# Designing a minibinder against a phage-like protein

The target was a phage-like protein, or possibly one domain of it: MTYRNVVSAVVRALAAETINSAGGCDFEPKVQCAKQKGEIVGKEAAFLTDCWVFGRLHKGLEASQWRALVAKFSTHTDRKHAAIAELTRAIRSPAPERFRHCAVVTWALPKLPGVEGKRSTNVLPAAWYELDNWSDEPHPIKTQERWRREIRKSLESAVDNALQAAQEILDQEDLIGTEAA

The starting binder: MKKSEEKVEKAAKEFEEILGEIEYSYIEQDEGVVLIVKKDNLTIYFMIQNDDSVFVMVFKDGVLVAIGS

The two are predicted to dock like this:
Amino acid sequence: MTYRNVVSAVVRALAAETINSAGGCDFEPKVQCAKQKGEIVGKEAAFLTDCWVFGRLHKGLEASQWRALVAKFSTHTDRKHAAIAELTRAIRSPAPERFRHCAVVTWALPKLPGVEGKRSTNVLPAAWYELDNWSDEPHPIKTQERWRREIRKSLESAVDNALQAAQEILDQEDLIGTEAA
Amino acid sequence: MKKSEEKVEKAAKEFEEILGEIEYSYIEQDEGVVLIVKKDNLTIYFMIQNDDSVFVMVFKDGVLVAIGS
């Protein structure tokens, strides 16, 4: 089995953090055949491939690269929020810590226009997306816009570097397919 | 007995010693061998790579709660 591209592989691997989110896979081991090789069906084979990719990326990526991918792409609430917290601490910015946190969180959990309630667990309250709410003290709007832009650029650079590293790992495994132009 | 079956049976025995009675199966793939263990609300994917290194994913109620290597 191959993935369409490295982003697809990462998204699918991190979706394996929740068995139900891996395309509705309901994987049941066959206890009555404990000494026999289990049969592989389509959903189970795909989920196991995602688990192998998860393991290879977890082992092969630097911790900072792994956290960038988890923060950006994971749907596992606890793991995503832990990664967001680590990224917030690592971000170099003149902005106050609360501002940095809001910038990272809203980047990781973006507002999706016209799809409110699409995901039951990961929608932030609307006030989080208002730049004016990211600081206890007033700051010029152009300063706040610059801080947000620079923080998000740094985050996207970290993700791009992590995706490049992930691409190299997965190319060694022949897991990324060739996309038709 | 094949080498992968020996590795699986050894690992399953160790899980039985720790967890008591378990349900398990295994699957051979090009990447390695996956031992799948179920006990109560836990599902454990014990993944033995071709170089004999191990990667473990522990799910509780279908949600990943632990990773090991």

All structures and outcomes here were computed, and none was measured in an assay.

1. Put simply, I27L was predicted to make the binder stick less tightly. In the binder's first strand, I27 had rested against target F27, I40 and L48. Leucine kept I40 and reached G38, but lost F27 and L48. The two side chains are equally large and greasy, so the position of the branch probably mattered. The starting sequence remained the working design.

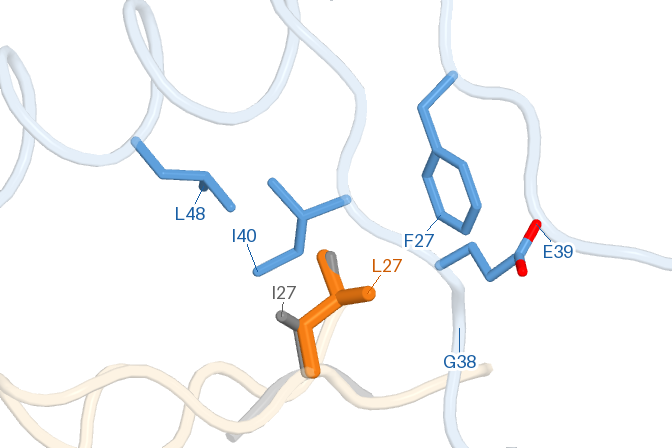
I27L near target F27, I40 and L48, with the old side chain in gray, the new one in orange and target residues in blue. Only one of the repeated predictions is pictured each time, with dashes for its possible hydrogen bonds; the text counts only contacts that most of the models share.

2. The prediction was that L64Y weakened binding sharply. L64, in the fifth strand, had packed against target E17, F54 and R79 while its backbone hydrogen-bonded to E17 and H76. The variant could not be placed reliably on the target. A tyrosine ring may have been too bulky to let that backbone settle, and leucine stayed.

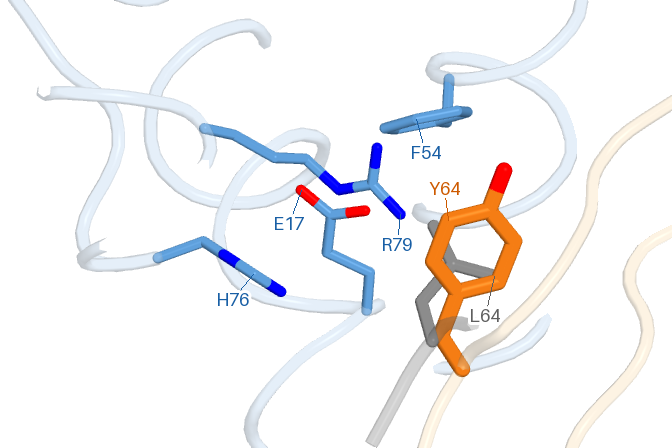
L64Y with target E17, F54, H76 and R79.

3. After G62E, computed affinity was about level with the working design. This loop position kept its backbone hydrogen bond to target I19, and the glutamate added side-chain contact with the same residue. Elsewhere, binder Y26 met target K35. The extra contacts brought no clear advantage, so the mutation was not kept.

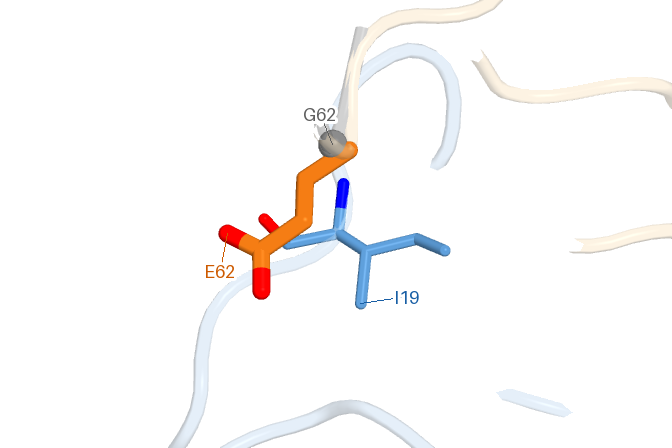
G62E beside target I19.

4. Benchmarked against the working design, M47R ranked far lower for predicted binding. M47, in the third strand, had lain against C51 and W52 on a target helix. With arginine, no dependable binding arrangement emerged. Methionine is slim and nonpolar, and a larger, charged group probably fitted this hydrophobic spot poorly.

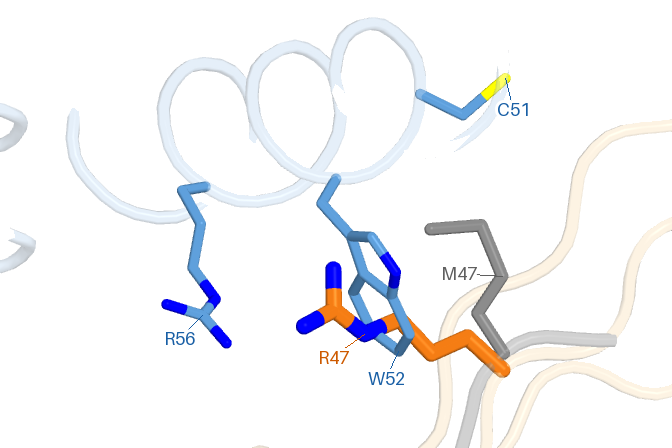
M47R laid onto the earlier design's pose, with target C51, W52 and R56.

5. I67L appeared detrimental to modelled binding. I67, in the fifth strand, had touched target F54. Leucine held that contact and added H58, so the contacts alone did not explain the loss. The working design was unchanged.

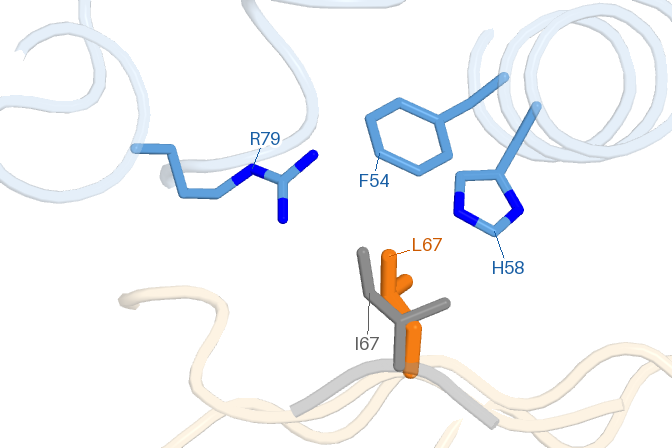
I67L with target F54, H58 and R79.

6. In short, Y45D was expected to loosen the binder's grip greatly. The third-strand tyrosine had covered target F47 and L48, and the aspartate variant had no trustworthy pose. A short, charged side chain is costly to shield from water and was likely a poor substitute for a ring on this greasy surface.

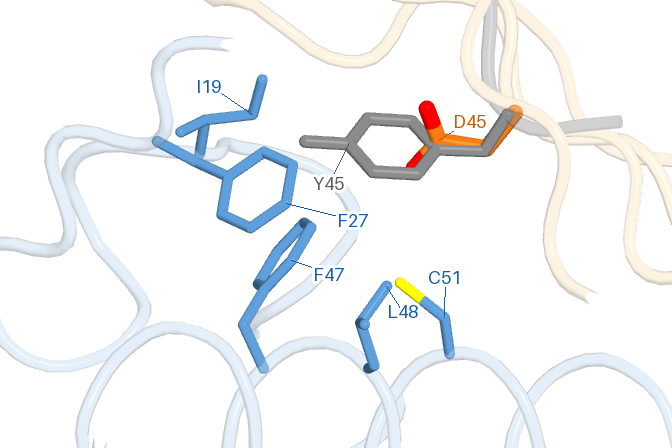
Y45D laid onto the earlier design's pose, with target I19, F27, F47, L48 and C51.

7. The forecast was that I67D strengthened binding. Aspartate still touched target F54, as isoleucine had, but also formed a hydrogen bond to H58 and a salt bridge with R79. The gain came despite binder K2 now lying near the similarly charged target K37. Together with I67L, this suggested that the site rewarded a partner for its polar residues more than added nonpolar contact. This variant became the working design.

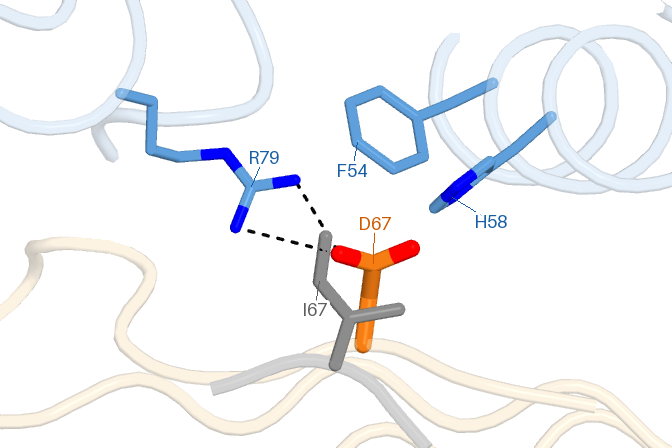
I67D with target F54, H58 and R79.

8. With F59S, the binder showed a large loss in predicted affinity. F59, in the fourth strand, had packed against target E17 and I19, the same residues that the binder's backbone bonded to at L64 and G62. The serine variant's placement was uncertain. Removing the broad ring probably left that stretch of the target without support.

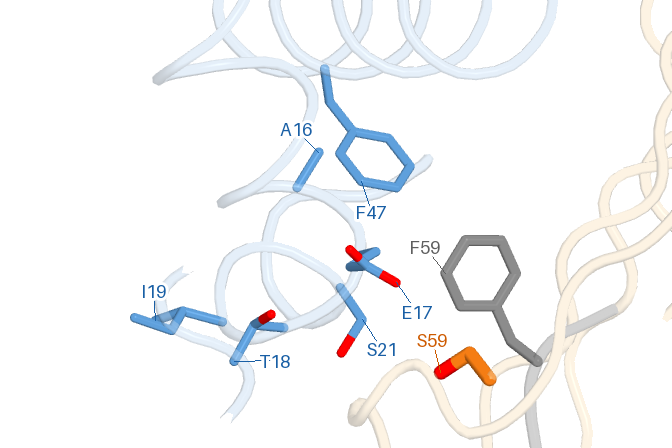
F59S with target A16, E17, T18, I19, S21 and F47.

9. Set against the working design, G32R ranked much lower for computed binding. G32, in the second strand, had only grazed target W52, and the arginine variant yielded no reliable complex. So faint a contact explained little. There may have been no room for a side chain, or the backbone may have needed glycine's flexibility.

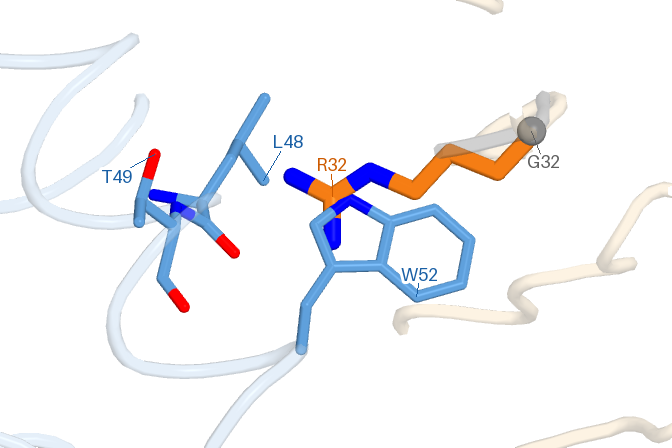
G32R laid onto the earlier design's pose, with target L48, T49 and W52.

10. F59M looked highly detrimental to predicted binding. Methionine retained the contact with target I19 but lost the one with E17. Since serine had also fared badly, the position seemed to need more than hydrophobicity, most likely the width and rigidity of the ring. F59 stayed.

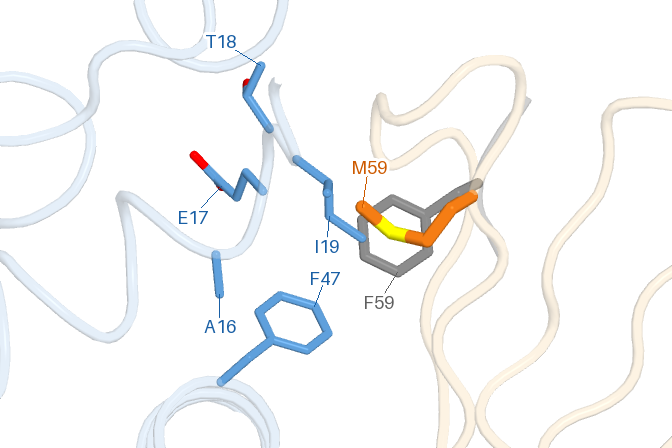
F59M with target A16, E17, T18, I19 and F47.

11. Simply put, Y45K made the modelled binder stick far less tightly. In the working design, Y45 packed against target I19, C25, F47 and L48. Lysine only brushed I19, C25 and C51. Binder T43 picked up I19 and K2 no longer sat near target K37, but neither change made up the difference. With both charges disfavored at position 45, lost aromatic packing was the likely common cause.

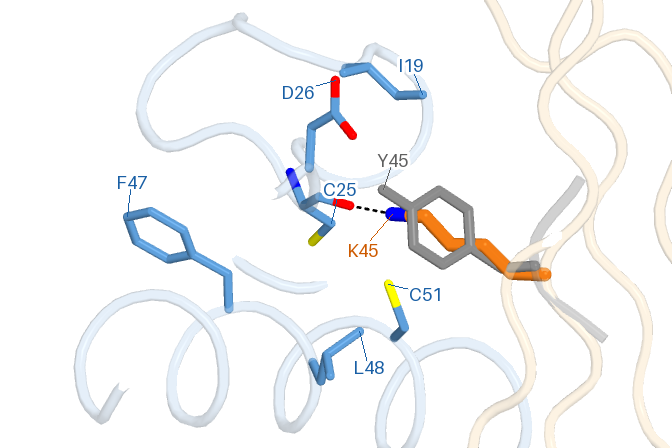
Y45K with target I19, C25, F47, L48 and C51.

12. The expectation was that Q49Y strengthened binding. Q49, in the third strand, had touched target W52 and hydrogen-bonded to R56. Tyrosine packed against both and hydrogen-bonded to the target backbone at those residues, a plausible benefit of pairing a flat ring with a hydroxyl. Elsewhere, binder D51 gained a salt bridge with target R56, binder F55 and S69 met target H58 and K59 respectively, and binder K2 no longer lay near target K37. These shifts may have contributed too. Q49Y joined I67D in the working design.

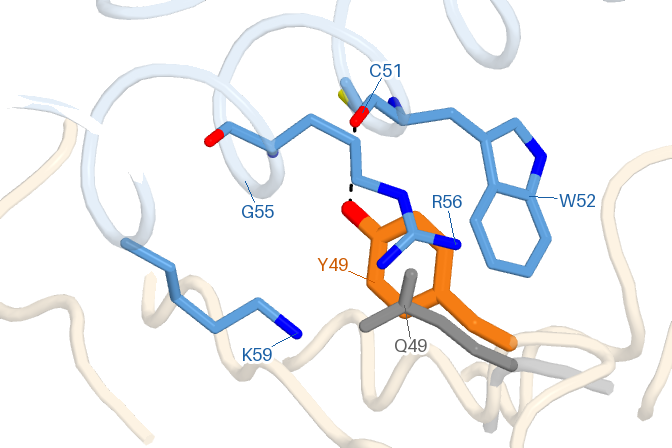
Q49Y with target C51, W52, G55, R56 and K59.

13. After E9Q, predicted affinity was roughly on par with the working design. Neither glutamate nor glutamine at this position in the binder's helix made a lasting contact with the target, which probably explained why removing the charge mattered so little. The mutation was not carried forward.

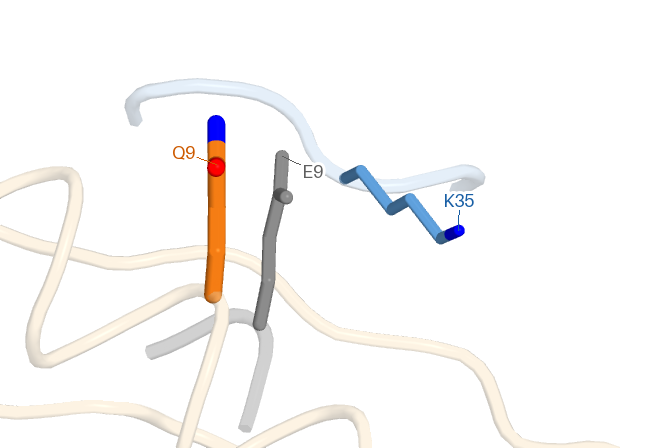
E9Q with target K35.

14. Compared with the working design, M47W ranked far lower for modelled binding. Where methionine had fitted against target C51 and W52, tryptophan left the binder without a credible pose. Arginine had done the same, so charge alone could not account for both results. The space probably suited a narrow side chain.

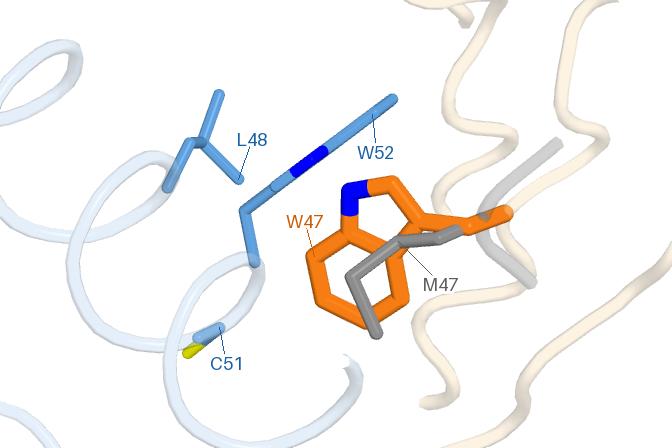
M47W with target L48, C51 and W52.

15. K38F appeared very harmful to computed binding. Binder K38, in the second strand, had made no consistent target contact, yet the phenylalanine variant could not be positioned with confidence. The contacts offered no explanation, and lysine was retained.

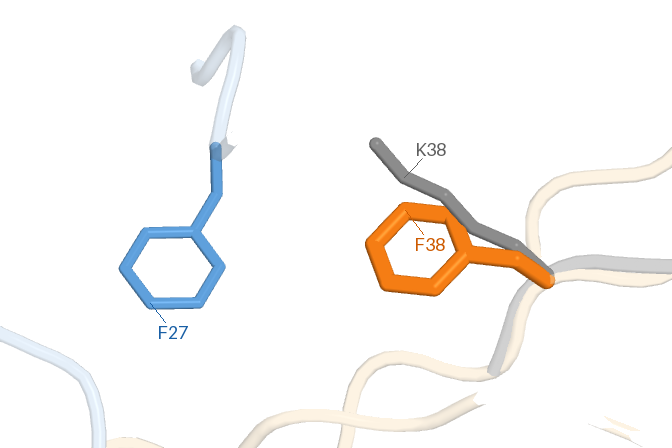
K38F laid onto the earlier design's pose, with target F27.

16. In plain terms, V63I was predicted to leave the binder sticking about as before. In the fifth strand, isoleucine leaned on target H76 just as valine had, so the extra carbon seemed to be tolerated. Binder I36 and K38 also gained contact with target F27, without a clear benefit. The working design kept valine.

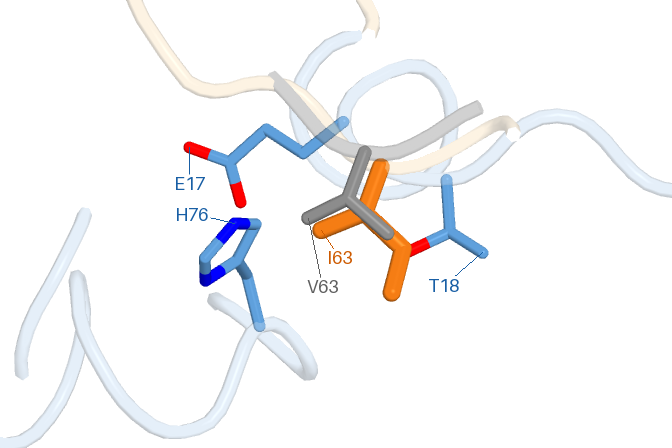
V63I with target E17, T18 and H76.

The best design overall came from variant 12 and carried I67D and Q49Y. It ranked far above the start for predicted binding, with a confidently modelled interface.

Its sequence: MKKSEEKVEKAAKEFEEILGEIEYSYIEQDEGVVLIVKKDNLTIYFMIYNDDSVFVMVFKDGVLVADGS

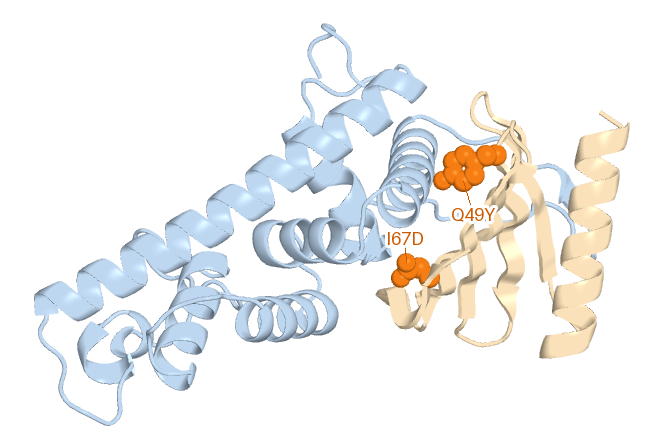
The final complex, with the target in pale blue, the binder in pale orange and the side chains that differ from the start as orange spheres.

For this target, the predictions favor a sheet that lays well-fitted nonpolar side chains over the helical surface from F47 to F54. On the binder, that means isoleucine at 27 against target I40 and L48, an aromatic ring at 45 over F47 and L48, and a slim methionine at 47 against C51 and W52. A ring at 59 and leucine at 64 are favored along target E17 and I19, where the binder also makes backbone hydrogen bonds. Binder Y26, E28, V34, F55 and M57 contribute contacts as well, but were never varied.

Around that core, the predictions favor side chains that can both pack and make polar bonds: tyrosine at 49 for target W52 and R56, and aspartate at 67 for H58 and R79. They argue against charges at 45, serine or methionine at 59, extra bulk at 47 or 64, and leucine at 27 or 67. Binder G32 and K38 also look best left alone despite having little contact, whereas positions 9, 62 and 63 each tolerated the one mutation tried.